Fitting a minibinder to a plant NADH dehydrogenase subunit

A surface that mixes hydrophobic side chains with charged ones poses a chemical problem: a binder must cover the former without stripping water from the latter and leaving them unpartnered. The target here, NADH dehydrogenase [ubiquinone] 1 alpha subcomplex subunit 2 from Arabidopsis thaliana, presents such a surface across helix, strands and loops.

Target sequence: MAWRGSISKSMKELRILLCQSSPASAPTRTFVEKNYKDLKSLNPKLPILIRECSGVQPQMWARYDMGVERCVNLDGLTEPQILKALENLVKSGATKA

Starting minibinder, 76 residues: SDERKEYAKYMNLEDLYKLVEAYLDLYEKGKAGINDALNLKHYAEELIKKSKEEKNDRYKDAIRRAKKVLKIYFGQ

Predicted starting complex, target first:
């Protein structure tokens, strides 16, 4: 996946919000557990913040240049769909999706 | 606890710093619960450890502030 090495070129910060125990966040927890090391290794300078919030709907935030932010709701998504959501955030960049 | 996330060991100093600051902000606003205090402890300990390993004192102020708050929470 060539785009995984280009995340830091597209965004300044990636945040993933999830609940530590809820079933709604389980695919997101598993996605993070499986992918964090590789994403960090490919993008060592990119802040990738995993925020645990009790009761939160799982969501992914990208911060781009000029303080522009985009959010994707991860509720109901499978691990492959979460990966696709990240790919979309990377490829669309700061421009309105 | 099951709050010990294996992926946290791959976080760099800036990741850990930003997480510590987020949990300190919750404390300062009076919004921190017990789980937030446990997360502050976890990420501050990792920040301290990695700062020492890398001989990097850039985040010394955040570490000092975290230690003060953790002493209040846990008597350390």
């Amino acid at each position: 996946m060539a785009w995984r090495g280009s995340i830091s070129k597209s965004m300044k910060e990636l945040r993933i919000l999830l609940c530590q125990s809820s079933p709604a966040s389980a695919p997101t927890r598993t996605f993070v557990e499986k992918n964090y090391k590789d994403l960090k290794s490919l993008n060592p300078k990119l802040p990738i913040l995993i925020r645990e919030c009790s009761g939160v709907q799982p969501q992914m935030w990208a911060r781009y240049d000029m303080g522009v932010e985009r959010c994707v709701n991860l509720d109901g998504l499978t691990e492959p769909q979460i990966l696709k959501a990240l790919e979309n955030l990377v490829k669309s960049g700061a421009t309105k999706a | 606890s099951d709050e010990r996330k294996e992926y946290a060991k791959y976080m760099n100093l800036e990741d850990l710093y930003k997480l510590v600051e987020a949990y300190l902000d919750l404390y300062e606003k009076g919004k921190a619960g017990i789980n937030d205090a446990l997360n502050l402890k976890h990420y501050a300990e990792e920040l301290i450890k990695k700062s020492k390993e890398e001989k990097n004192d850039r985040y010394k102020d955040a570490i000092r502030r975290a230690k003060k708050v953790l002493k209040i929470y846990f008597g350390q």

All structures and outcomes here come from computed predictions, with nothing measured. In the starting model, the binder's first helix lies mainly against the target's helical residues V32, E33, Y36 and K37, while its second crosses the target's strand residues L49 and R51. Every swap is made in the binder, on the best design so far.

Round 1 combines L19->N and N35->R. L19, in the second helix, rests against the target's L49 and R51, while N35, in the third, only grazes the target's Q20 and S54. Compared with the starting design, predicted binding is judged far worse, and both swaps are dropped. The variant has no reliable docked position. Lost hydrophobic contact or a poorly accommodated arginine could be responsible.

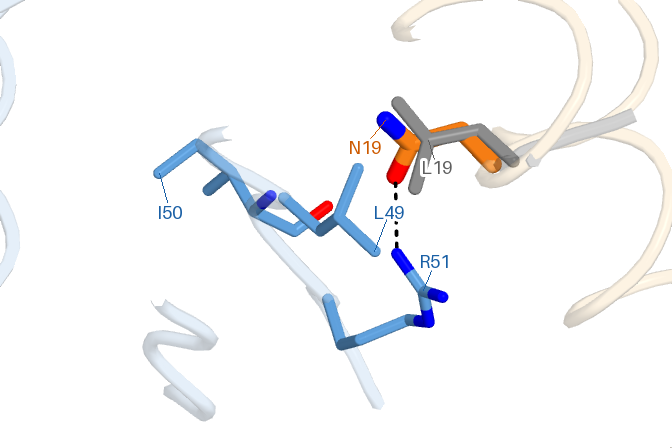
The L19->N swap, with the old side chain in gray, the new one in orange, and target residues L49, I50 and R51 in blue. The close-ups each come from a single predicted structure, whose polar contacts are dashed; the description keeps to bonds found in a majority of the models.

Round 2 pairs N12->Q with L19->K. The loop residue N12 hydrogen-bonds to the backbone of the target's P44, and L19 covers the target's L49 and R51. The modelled association is far weaker than in the starting design, which stays. The binder cannot be placed with confidence. A lysine near the target's R51 may be repelled, though its effect cannot be separated from the glutamine's.

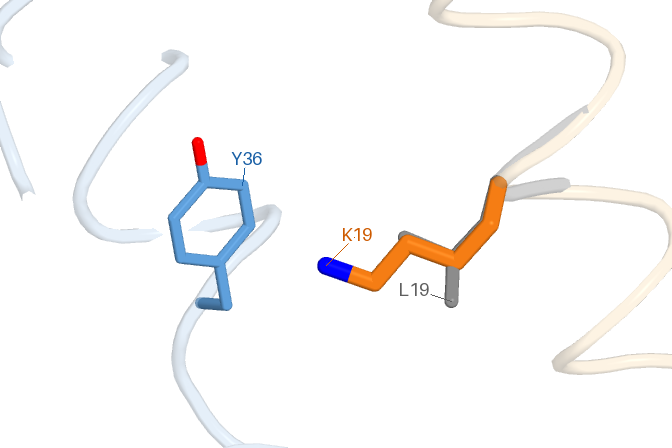
The L19->K swap and target residue Y36, with the old binder laid onto the new pose.

Round 3 makes A22->Q and Y23->E in the second helix, where A22 sits against the target's R51 and Y23 brushes the target's E52. The pair is predicted to harm binding and is set aside. No dependable arrangement emerges, so repulsion between the new glutamate and the target's E52 is only a possible explanation.

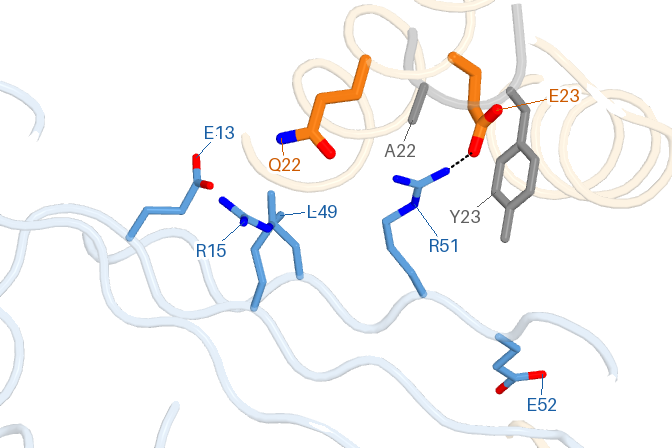
The A22->Q and Y23->E swaps with target residues E13, R15, L49, R51 and E52.

Round 4 tries Y7->V in the first helix, where the tyrosine spans the target's V32, E33, Y36 and I50. The binder is expected to hold far more loosely, so tyrosine stays. The model settles on no clear placement. In this design, the large ring may provide coverage that valine and its neighbors cannot replace.

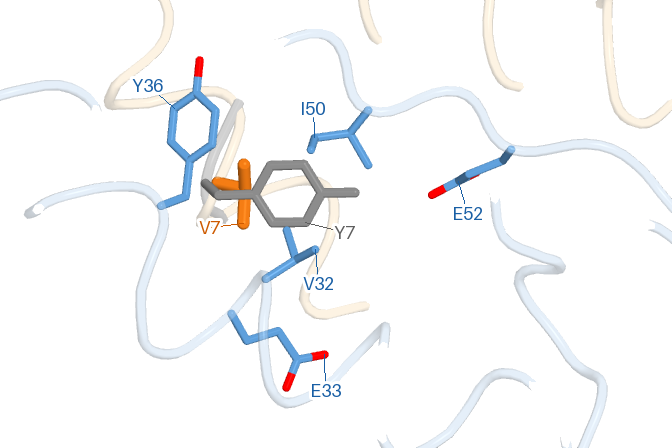
The Y7->V swap with target residues V32, E33, Y36, I50 and E52.

Round 5 makes D36->E in the third helix, where the aspartate has no consistent target contact. Predicted binding improves, and this becomes the best design so far. The glutamate hydrogen-bonds to both the backbone and side chain of the target's S54, probably because one extra methylene brings its carboxylate within reach. Nearby, the binder's N35 and N39 gain hydrogen bonds to the target's S54 and E52 backbone, respectively.

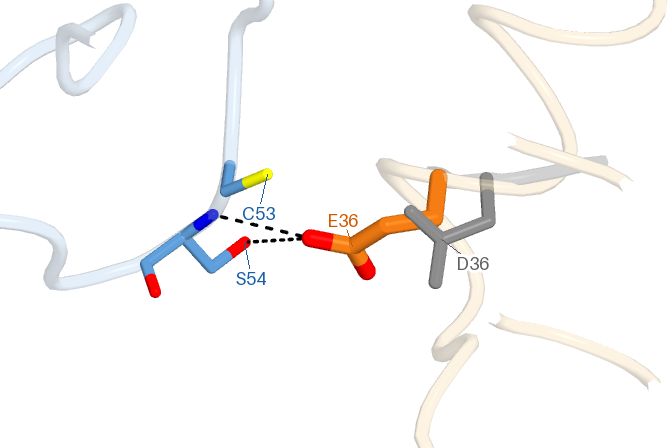
The D36->E swap with target residues C53 and S54.

Round 6 combines R4->S and K18->H. R4, in the first helix, skims the target's Q20 and E33. K18, in the second, forms a salt bridge with the target's E13 and lies against its P47 and L49, near the like charge of its R63. Computed binding is judged far worse, and neither swap is kept. Serine hydrogen-bonds to the target's Q20, but histidine retains only the P47 contact. The binder shifts, and its Y7 loses much of its packing. Losing the salt bridge plausibly contributes, although neither swap is tested alone.

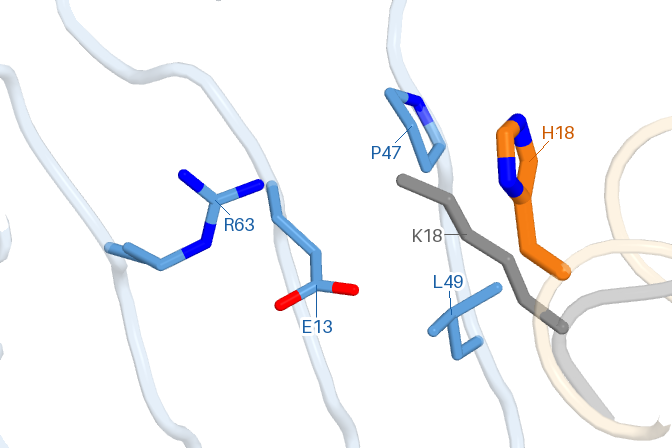
The K18->H swap with target residues E13, P47, L49 and R63.

Round 7 pairs R4->I with N39->S. R4 has only glancing contact with the target's Q20 and E33, while N39, in the third helix, hydrogen-bonds to the target's E52 backbone. The predicted association is stronger than in the best design so far, and both swaps carry forward. Isoleucine rests against the target's E52, while serine scarcely reaches the target. The binder's Y43 gains a hydrogen bond to the target's I50 backbone, although the binder's D15 loses hydrogen bonds. The pair may let the helices seat more favorably.

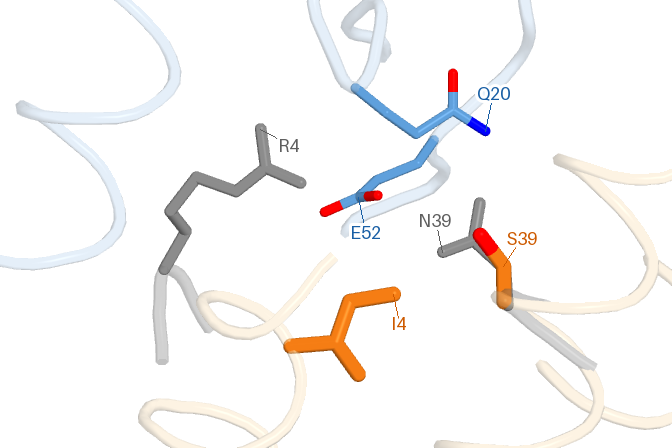
The R4->I and N39->S swaps and target residues Q20 and E52, with the old binder laid onto the new pose.

Round 8 makes A22->E and N35->Q. A22 touches the target's R51, and N35 hydrogen-bonds to the target's S54 and, through its own backbone, to the target's Q20. For predicted binding the pair is of little consequence, and it is not retained. Glutamate forms salt bridges with the target's R15 and R51, while glutamine merely leans on the target's Q20. The lost hydrogen bonds, or the cost of desolvating charges, may offset the new bridges.

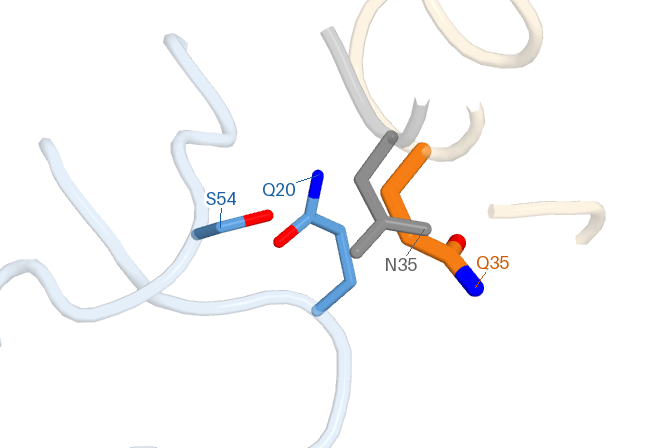
The N35->Q swap with target residues Q20 and S54.

Round 9 tries Y23->H, replacing a tyrosine that now hydrogen-bonds to the target's E52 backbone. The modelled hold is far looser, and tyrosine remains. Histidine hardly meets that target residue, and the binder's K18 loses its salt bridge to the target's E13. The shorter ring probably cannot span the distance that the tyrosine hydroxyl covers.

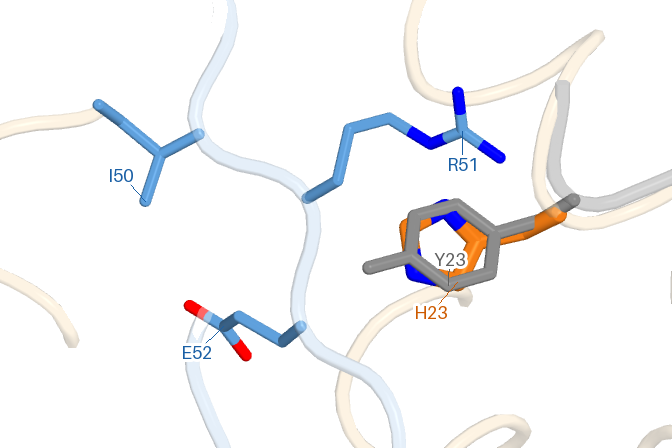
The Y23->H swap with target residues I50, R51 and E52.

Round 10 combines E3->L and A22->F. E3, in the first helix, lies against the target's E33, and A22 against the target's R51. Binding is expected to improve, and both swaps are kept. Leucine preserves its predecessor's contact, while phenylalanine covers the target's C53 as well as R51. Removing an acid beside another acid may help, as may the larger buried surface, but neither swap can take sole credit.

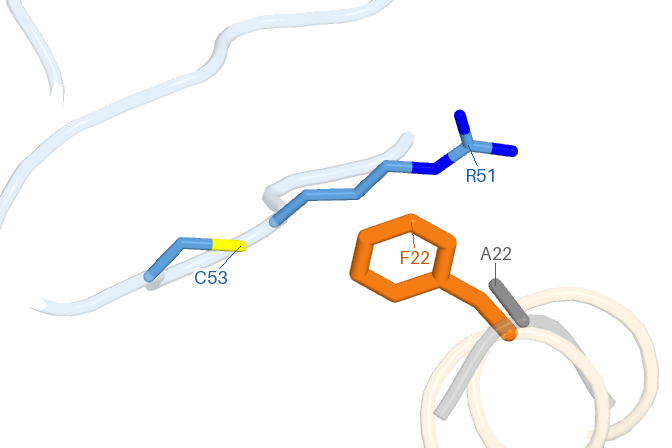
The A22->F swap with target residues R51 and C53.

Round 11 makes D15->M and L19->W in the second helix. Both old residues touch the target's L49, and D15 also forms a salt bridge with the target's K40. Against the best design so far, predicted binding is judged far worse, and the pair is dropped. No trustworthy complex results. Removing a charge pair while adding a bulky ring may keep this helix from seating.

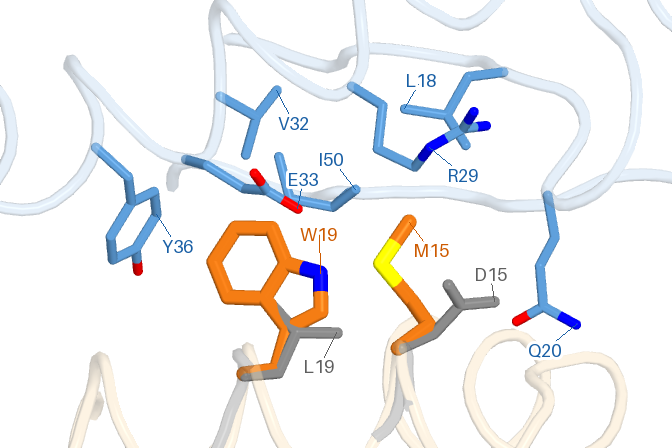
The D15->M and L19->W swaps and target residues L18, Q20, R29, V32, E33, Y36 and I50, with the old binder laid onto the new pose.

Round 12 makes Y7->V on the current design, where tyrosine contacts the target's V32, Y36 and I50 and hydrogen-bonds to its E52. The computed association is stronger, and valine carries forward. It still touches the target's Y36 and I50, while the binder's L3 now reaches the target's R29 and V32, and the binder's I4 reaches the target's I50. The same swap fares far worse in round 4, before these hydrophobic neighbors are present. With them in place, a smaller residue probably lets the helix settle closer.

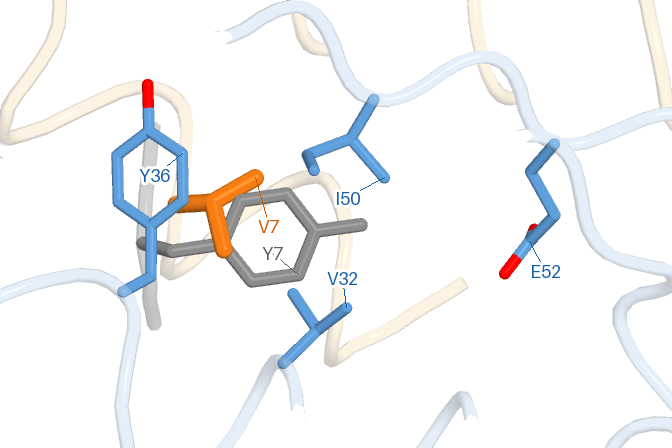
The Y7->V swap with target residues V32, Y36, I50 and E52.

Round 13 tries N12->T at the loop position that hydrogen-bonds to the target's P44 backbone. The swap is predicted to matter little for binding, and asparagine stays. Threonine loses the bond and only brushes the target's K40 and P44, while the binder's M11 gains contact with the target's I50. Either the bond contributes little or the new packing may compensate.

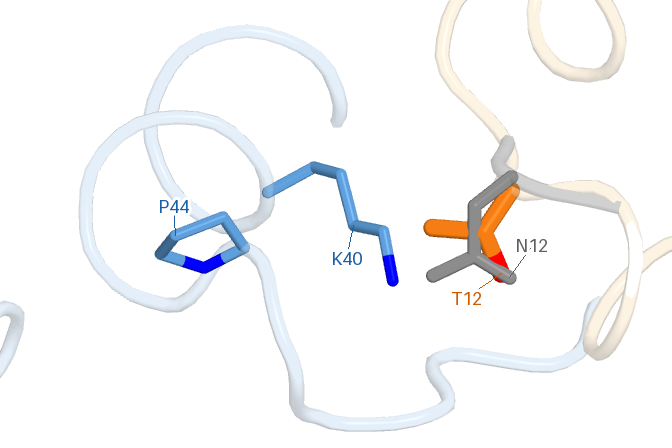
The N12->T swap with target residues K40 and P44.

Round 14 makes L19->N alone, where leucine rests on the target's L49. The binder is expected to hold about as tightly as the best design so far, which is retained. Asparagine keeps that contact and adds a hydrogen bond to the target's R51, perhaps repaying its lower hydrophobicity. The outcome of round 1 may therefore reflect N35->R or the different surrounding sequence.

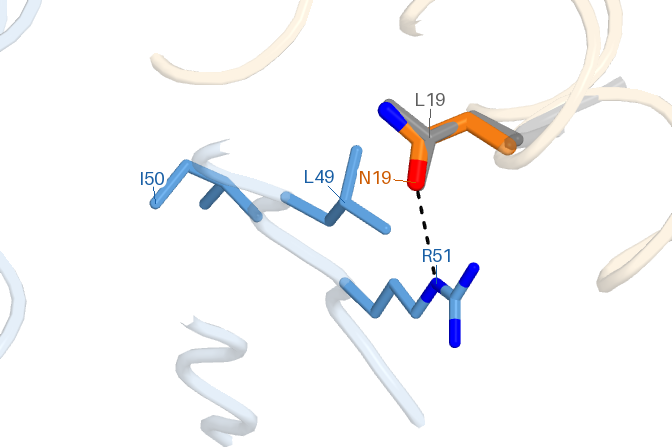
The L19->N swap with target residues L49, I50 and R51.

Round 15 tries V7->I, where valine meets the target's Y36 and I50. Predicted binding persists essentially unchanged, and valine stays. Isoleucine also reaches the target's V32, but the binder's I4 loses contact with the target's I50, suggesting that the added bulk simply redistributes the packing.

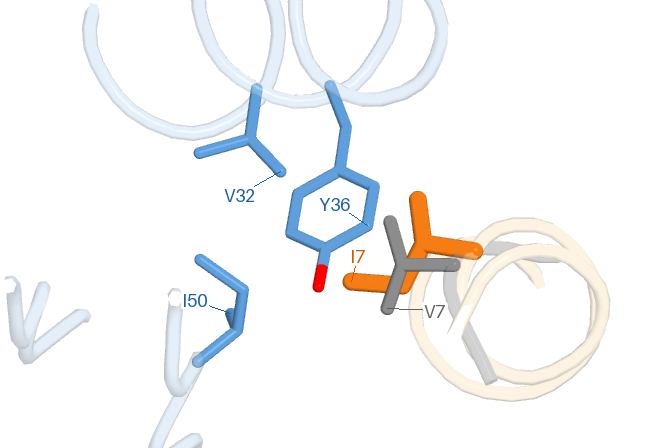
The V7->I swap with target residues V32, Y36 and I50.

The best design overall comes from round 12 and carries E3->L, R4->I, Y7->V, A22->F, D36->E and N39->S. Its interface is confidently modelled, and its predicted binding is far better than that of the start.

Final sequence: SDLIKEVAKYMNLEDLYKLVEFYLDLYEKGKAGINEALSLKHYAEELIKKSKEEKNDRYKDAIRRAKKVLKIYFGQ

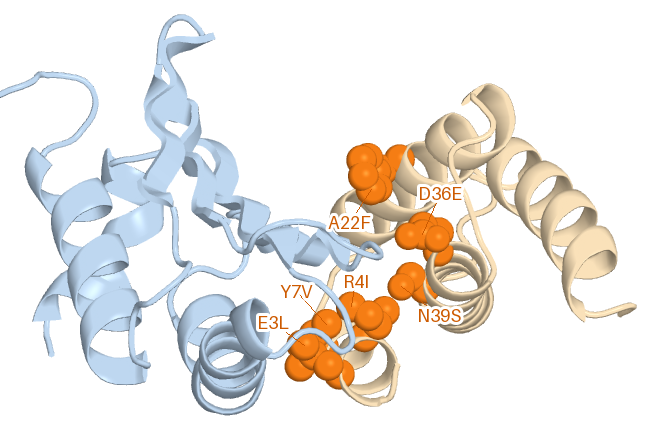
The whole final complex, with the target in pale blue, the binder in pale orange, and side chains that differ from the start as orange spheres.

The predictions favor a hydrophobic first helix, with binder L3, I4 and V7 sharing the patch around the target's V32, Y36 and I50, and binder Y10 and M11 also covering the target's Y36. Valine or isoleucine suits position 7 in that setting, whereas the starting design, with charges at positions 3 and 4, favors tyrosine over valine.

Along the second helix, they favor an acid at 15 facing the target's K40, a lysine at 18 facing its E13, and phenylalanine at 22 over its R51 and C53, though this evidence comes from paired swaps. They also favor polar groups with enough reach: binder Y23, E36 and Y43 bond to the target's backbone at E52, S54 and I50, respectively. Binder position 12 accepts asparagine or threonine, and 19 accepts leucine or asparagine in the final setting. The predictions argue against shortening the side chains at 23 or 36, and against combinations that remove the salt bridges at 15 or 18 or put lysine or tryptophan at 19.